# A nanobody against the barnase inhibitor of Bergeyella cardium

The nanobody covered a surface of the Bergeyella cardium barnase inhibitor where a helical stretch, rich in acidic residues and dotted with hydrophobic ones, lay beside a strand and the C-terminal loop. All structures and effects on binding were computed, and none has been tested by experiment.

Target sequence: MNLYIDFVDIGDSEDFYTQLKEKLNLPESFNHSPEALLDYISTEVEHPLHIEFINMSVEQLDTFEDLLTALEDTEEEVEGFSFSYYLEQYED

Starting nanobody: QVQLQESGGGLVQAGGSLRLSCAASGSISSYDLVGWYRQAPGKQREFVAISFRGTIQYAGSVKGRFTISRDNAKNTVYLQMNSLEPEDTAVYYCNVLLRGRFYWGQGTQVTVSA

Computed backbone of the complex, before any changes:
């Protein structure tokens, strides 16, 4: 399964988890934390799973540092899971 | 552990130039981002120039005046600063992004006098 999270309209972590829960059809009670997401990836989702962040801003790399670190670590620990992230493209 | 050391800061008159260097302890080709940020007194740290997987972005205030570059063989990142203005006075930090985490140097002071 390939999951794409578009960061164009993500202003904070609540926006991220709102988009994530909608795309994965997760219950409203799903905790908004990197720990809950890692646990879900490890135990509850069918693999192979690829998560890709697109259109991130430079400022969002800082804002979401802990989430990025957690997903990179999970990629090393969970077989069948992969993670990539990309900055938005600028036109001059 | 990622270790970064900036050098090349100093005092320069407006209109002058400086070249900053950042020596990295690891291979800079392995980082997702190498870059320069700055912090002026009483202000938040702001990005100046970054290279994300080879794609370069500049802050609008420095575009056309500053140039980021790298030498992978020397594990060194550079910032060429031309047409310096007093508003460029700040501590300049080299940084890298590795596995979702930022690592920062100690900073080098740049002071631009009128």
């Amino acid at each position: 399964m390939n999951l794409y999270i578009d960061f164009v309209d993500i202003g904070d972590s609540e926006d991220f988890y709102t988009q994530l829960k909608e795309k994965l059809n997760l219950p409203e009670s799903f905790n908004h934390s990197p720990e809950a997401l890692l646990d879900y990836i490890s135990t509850e989702v069918e693999h192979p799973l690829h998560i890709e962040f697109i259109n991130m801003s430079v400022e969002q790399l800082d804002t979401f540092e802990d989430l990025l670190t957690a997903l990179e670590d999970t990629e090393e620990e969970v077989e069948g899971f992969s993670f990539s992230y990309y900055l938005e493209q600028y036109e001059d | 552990q990622v270790q970064l050391q900036e050098s090349g800061g100093g005092l320069v008159q407006a209109g002058g130039s400086l070249r900053l260097s950042c020596a990295a302890s690891g291979s800079i080709s392995s980082y997702d981002l190498v870059g320069w940020y700055r912090q002026a007194p009483g202000k938040q740290r702001e990005f100046v120039a970054i290279s994300f997987r080879g794609t370069i972005q500049y802050a609008g205030s420095v575009k056309g005046r500053f140039t980021i570059s790298r030498d992978n063989a020397k594990n060194t990142v550079y910032l060429q600063m031309n047409s310096l203005e007093p508003e460029d006075t700040a501590v300049y930090y080299c940084n890298v992004l590795l596995r979702g985490r930022f690592y920062w140097g100690q900073g080098t002071q740049v002071t631009v006098s009128a």

Numbering runs sequentially along each chain and follows no antibody scheme. The binder's CDR3 lay along the target's helical residues from L61 to E76, while CDR2 met V58, Y85, L87 and Y90. Each mutant was made from the parent sequence, meaning the best design up to that point, and compared with it.

## 1. G100A

This swap added a methyl group to G100 in CDR3, whose backbone hydrogen-bonded to target T69. The mutant came out far behind in the prediction. It could not be placed reliably on the target, so no contacts explained the loss, and the starting design was kept.

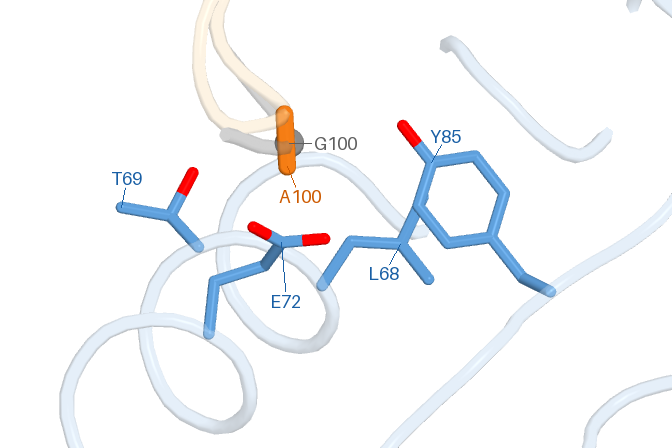
G100A is shown with the old residue in gray, the new side chain in orange, and target L68, T69, E72 and Y85 in blue. The close-ups each come from a single predicted structure, whose polar contacts are dashed; the discussion ignores those that don't recur across predictions.

## 2. I50E+R99E

I50 in CDR2 rested against target V58, while R99 in CDR3 lay against target E72 and E76 and formed salt bridges with D73 and E76. By the model, this mutant was far less likely to bind. No dependable complex emerged. Either glutamate could have been responsible, since one put a charge beside a hydrophobic residue and the other faced an acidic cluster that probably repelled it.

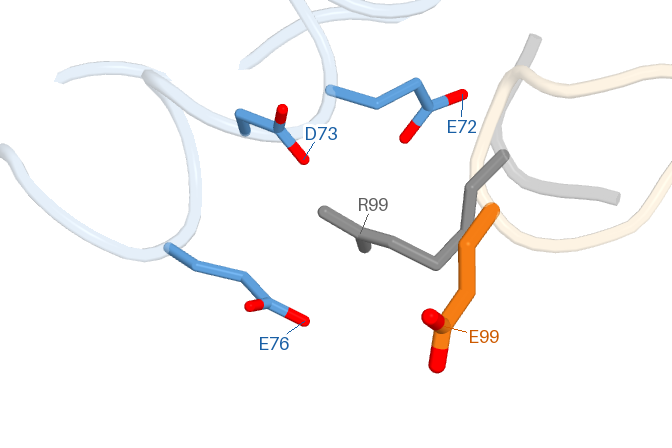
R99E is overlaid on the earlier design's pose, beside target E72, D73 and E76.

## 3. Q57I

Q57 in CDR2, which leaned on Y90 in the target's terminal loop, became isoleucine. The prediction put this mutant ahead, and it became the parent sequence.

I57 kept the Y90 contact, and its nonpolar side chain probably suited the aromatic ring better than an amide had. Elsewhere, binder F47 gained contact with target E59 and binder F52 with target L61, while binder K63 lost its salt bridge to target D92.

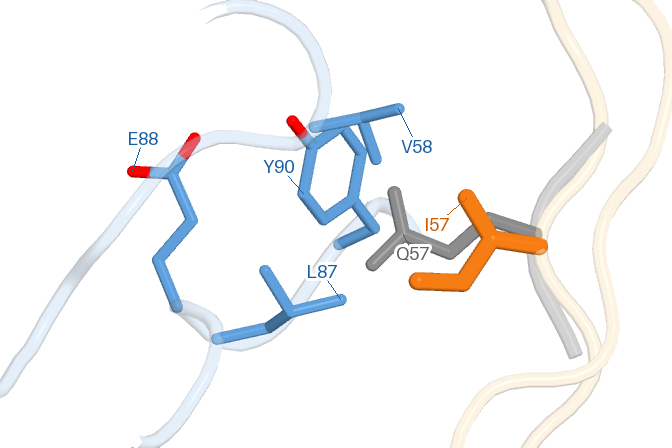
Q57I is shown with target V58, L87, E88 and Y90.

## 4. R101K+F102A

Both swaps fell in CDR3. R101 only grazed target E65 and T69, whereas F102 nestled against L61, D62 and E65 and made a backbone hydrogen bond to E65. The pair finished far behind in the prediction, with no trustworthy placement on the target. Removal of the phenyl ring seemed the likelier cause, though the swaps were not separated.

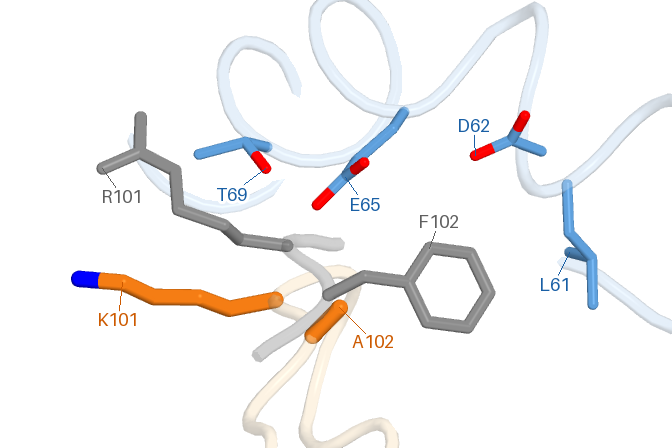
R101K+F102A is shown near target L61, D62, E65 and T69.

## 5. R99Y+G100Y

Tyrosines replaced adjacent CDR3 residues. In the parent sequence, R99 paired with target D73 and E76 and hydrogen-bonded to the backbone of E72, while the G100 backbone bonded to target T69. The model rated the mutant far less likely to bind and found no convincing arrangement for it. Lost positive charge, added bulk against the helix, or both may have been to blame.

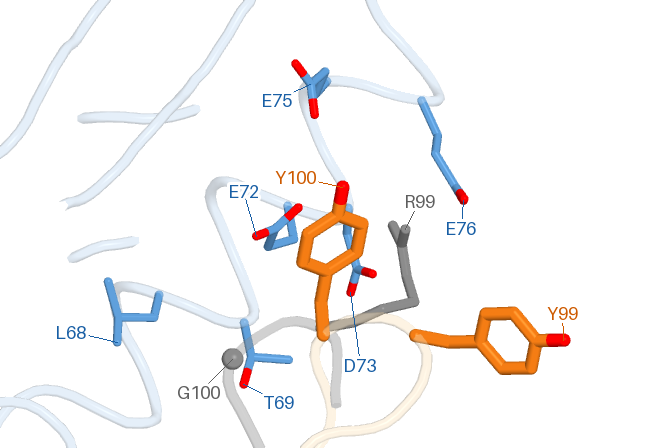
R99Y+G100Y is laid onto the earlier design's pose, with target L68, T69, E72, D73, E75 and E76.

## 6. F52L

F52 in CDR2 sat among target L61, Y85 and L87, where the helical stretch met the strand. With leucine there, the design fell far behind in the prediction. Its position on the target was uncertain. Leucine is also hydrophobic, so the patch may have needed the reach and flat face of a ring.

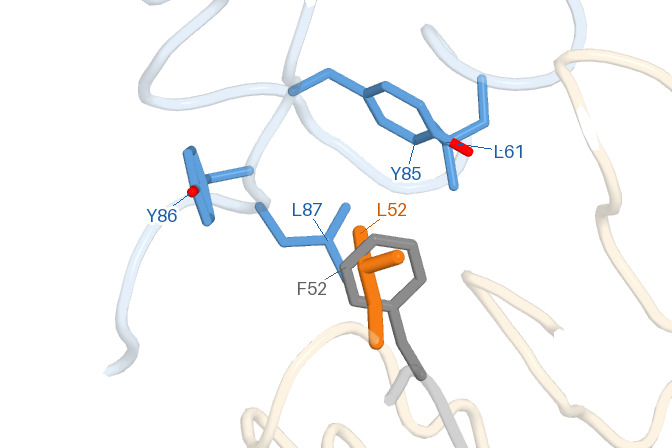
F52L is shown against target L61, Y85, Y86 and L87.

## 7. L33Y+G100R

L33 in CDR1 made only glancing contact with target L61, and G100 in CDR3 held target T69 through its backbone. This mutant was far less likely to bind, by the model, and had no well-defined complex. Either larger side chain might have crowded the interface. Adding a positive charge near an acidic surface was not enough in this combination.

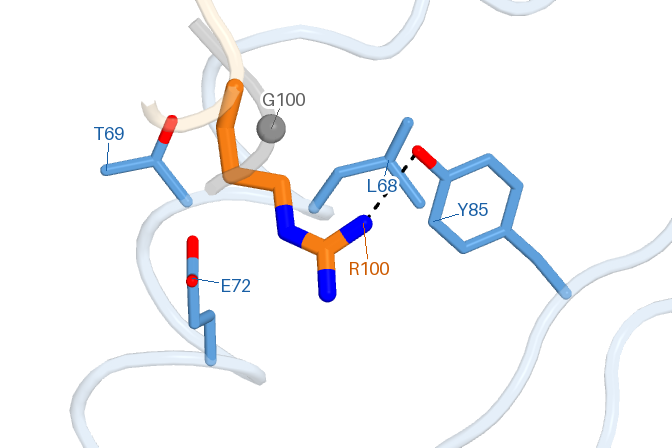
G100R is shown beside target L68, T69, E72 and Y85.

## 8. D32S+I57Q

D32 in CDR1 hydrogen-bonded to target Y85 but sat near the like charge of E72. I57, which touched target Y90, returned to glutamine. In the prediction, the mutant came out far behind.

No reliable contacts were available. Q57 had been compatible with a defined complex in the starting design, which suggested that D32S contributed, perhaps because the hydrogen bond was worth more than relief from repulsion.

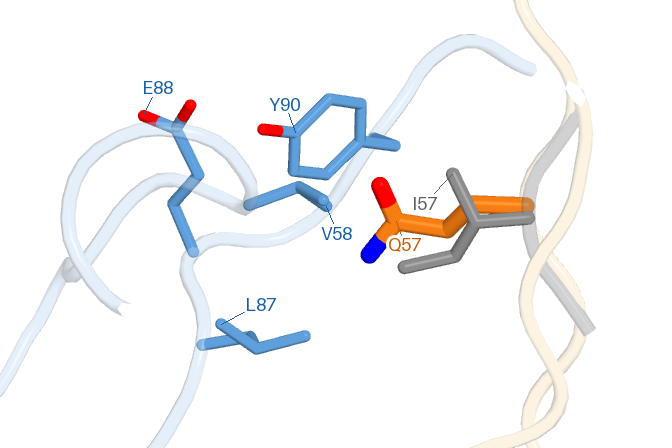
I57Q is superimposed on the earlier design's pose, with target V58, L87, E88 and Y90.

## 9. F102I

Isoleucine replaced the CDR3 ring that covered target L61, D62 and E65. Binding became far less likely, by the model, which could not settle on a placement. Because this swap stood alone, it suggested that hydrophobicity was insufficient here. A shorter, beta-branched side chain probably could not lie across the helix as phenylalanine did.

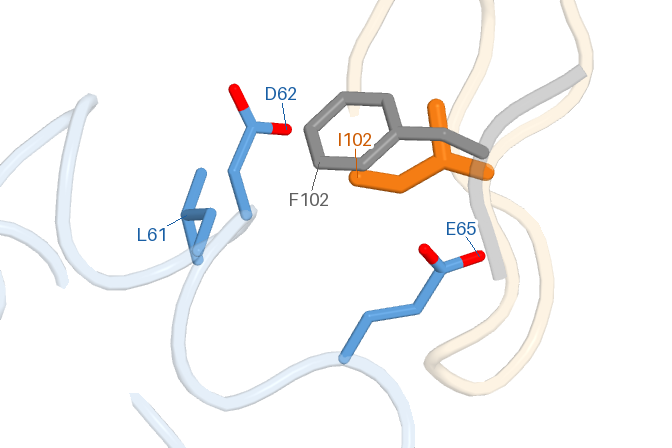
F102I is shown with target L61, D62 and E65.

## 10. Y58E+F102Y

Binder Y58 in CDR2 had no lasting contact with the target, while F102 lay on target L61, D62 and E65. The prediction left this mutant far behind the parent sequence.

Y102 retained that packing and the backbone hydrogen bond to E65, and E58 found no steady partner, so the contacts did not explain the drop. A poorly accommodated hydroxyl, the loss of Y58 or extra negative charge near an acidic target could each have contributed.

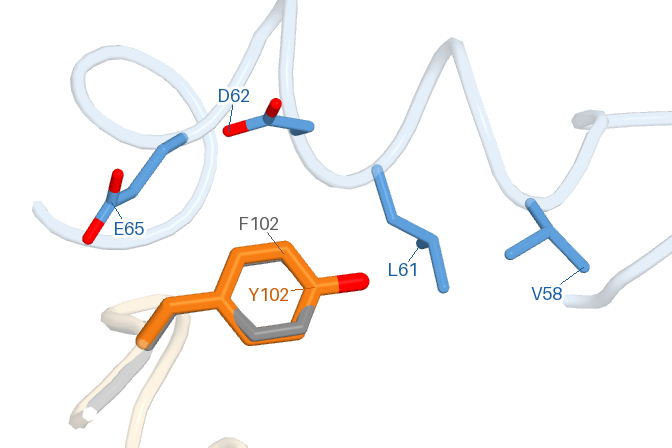
F102Y is shown alongside target V58, L61, D62 and E65.

## 11. R99H

Histidine took the place of the CDR3 arginine that engaged target E72, D73 and E76. The mutant was less likely to bind, by the model. H99 merely brushed target T69, E72 and E76, and the salt bridges were gone. Being shorter and mostly uncharged at neutral pH, histidine was probably a poor partner for these carboxylates.

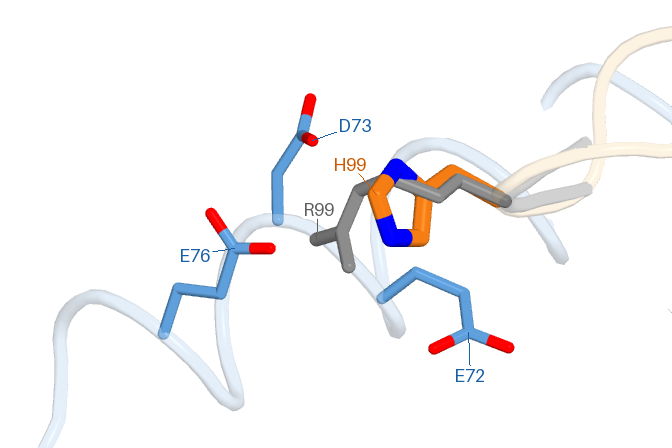
R99H is shown facing target E72, D73 and E76.

## 12. I56P+I57L

In CDR2, I56 made no persistent target contact and I57 rested on target Y90. The mutant came out about level in the prediction, and the parent sequence was retained.

L57 still met Y90, suggesting that either aliphatic side chain could serve. Contacts from binder F47 to target E59 and from binder F52 to target L61 disappeared, as did the hydrogen bond from binder R99 to the target E72 backbone, without an evident net cost.

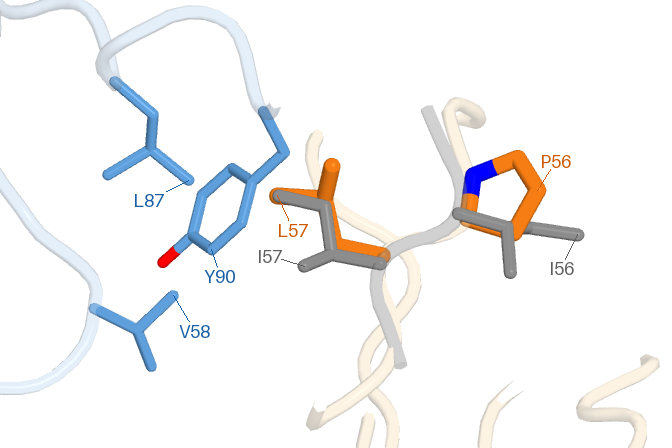
I56P+I57L is shown with target V58, L87 and Y90.

## 13. G100L

Leucine was placed at G100, where the CDR3 backbone bonded to target T69. The model judged this mutant far less likely to bind and gave no credible pose. With the loop running so close to the helix, a large side chain may have been hard to accommodate.

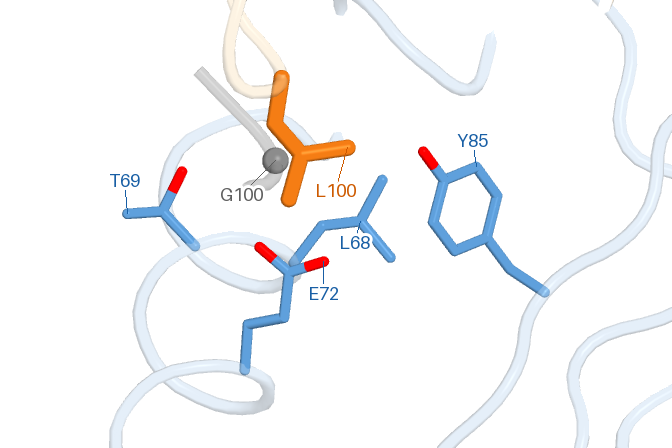
G100L is shown next to target L68, T69, E72 and Y85.

## 14. Y58R+F102Y

Binder Y58, which lacked a stable target partner, became arginine, and the F102 ring over target L61, D62 and E65 again gained a hydroxyl. This combination ended far behind in the prediction.

R58 formed a salt bridge with target D92 and Y102 preserved the old contacts, so the interface offered no clear explanation. Similar results with opposite charges at position 58 cast suspicion on F102Y, but both mutants had also lost Y58, leaving the cause unresolved.

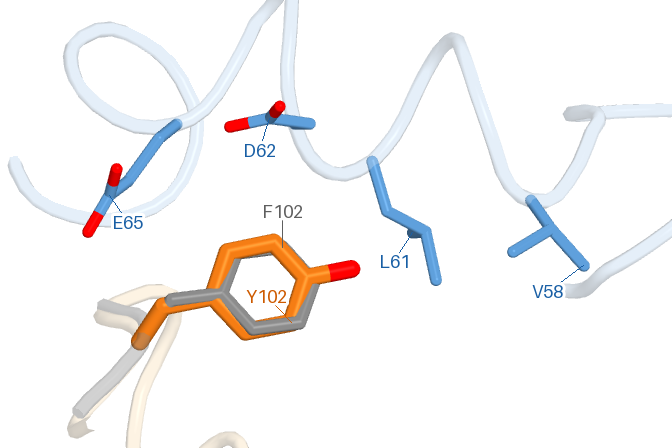
F102Y is shown among target V58, L61, D62 and E65.

## 15. L97M+G100A

Within CDR3, L97 touched target Y85 and G100 made its backbone hydrogen bond to target T69. The mutant came out ahead in the prediction, and both swaps joined Q57I in the parent sequence.

M97 stayed on Y85, while A100 packed against target L68 and T69 in place of the hydrogen bond. Binder R99 kept its salt bridges but lost its packing on target E72 and E76 and its bond to the E72 backbone.

G100A alone had fallen far behind in the starting design, so its effect appeared to depend on context. Flexible methionine may have let the loop seat the new methyl group. However, L97M was never tried alone, and Q57I was now present too.

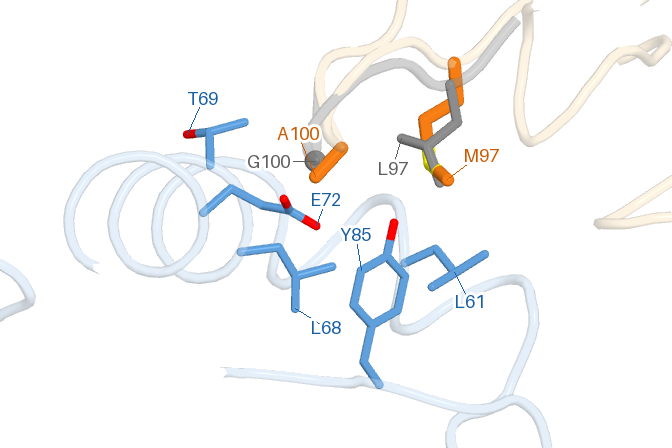
L97M+G100A is shown with target L61, L68, T69, E72 and Y85.

## 16. R99K

Lysine replaced R99, which formed salt bridges from CDR3 to target D73 and E76. By the model, the mutant was about as likely to bind as the parent sequence, and the swap was not carried forward. K99 paired only with E76, suggesting that a long, positive side chain mattered more than the exact pairing.

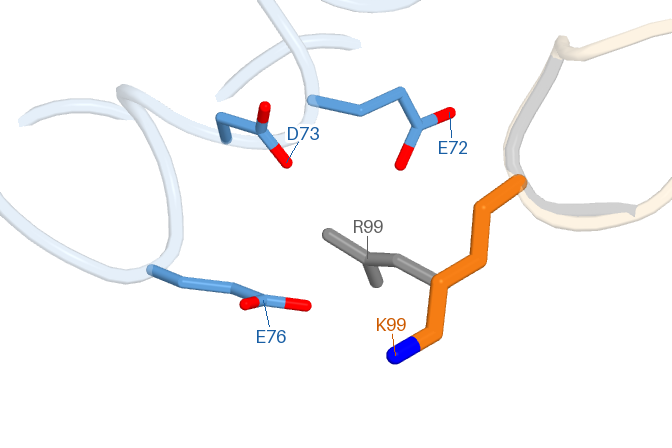
R99K is shown near target E72, D73 and E76.

## The best design

The best design carried Q57I+L97M+G100A and came out far ahead of the start in the prediction.

Final nanobody: QVQLQESGGGLVQAGGSLRLSCAASGSISSYDLVGWYRQAPGKQREFVAISFRGTIIYAGSVKGRFTISRDNAKNTVYLQMNSLEPEDTAVYYCNVMLRARFYWGQGTQVTVSA

Its interface was modeled with moderate confidence. In that final structure, binder I57 touched target V58 as well as Y90. Binder R101 formed salt bridges with target E65 and D66 and a hydrogen bond to T69. From the framework, R45 paired with target D62 and K63 bonded to the backbone of target E91.

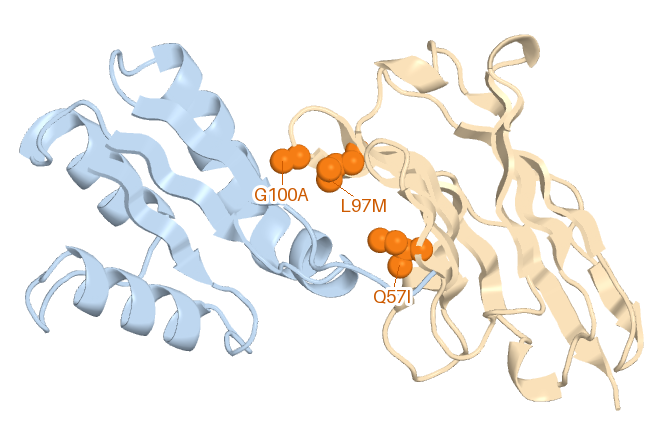
The whole final complex is shown with the target in pale blue, the binder in pale orange, and side chains that differ from the start as orange spheres.

## What this target wanted from a binder

The predictions favored phenylalanine at binder position 52, against target L61, Y85 and L87, and at 102, against target L61, D62 and E65. They also favored arginine or lysine at 99, facing the acidic residues around target E76, and an aliphatic residue at 57 beside target Y90. Methionine at 97 and alanine at 100 were favored together, with I57 present. Binder F47 and I50 covered target V58, although neither was varied alone.

The predictions argued against replacing either F52 or F102 with an aliphatic residue, removing the positive charge at 99, adding bulk at 100, or using G100A by itself. I50E, D32S and F102Y appeared only in losing pairs, so the case against each was weaker.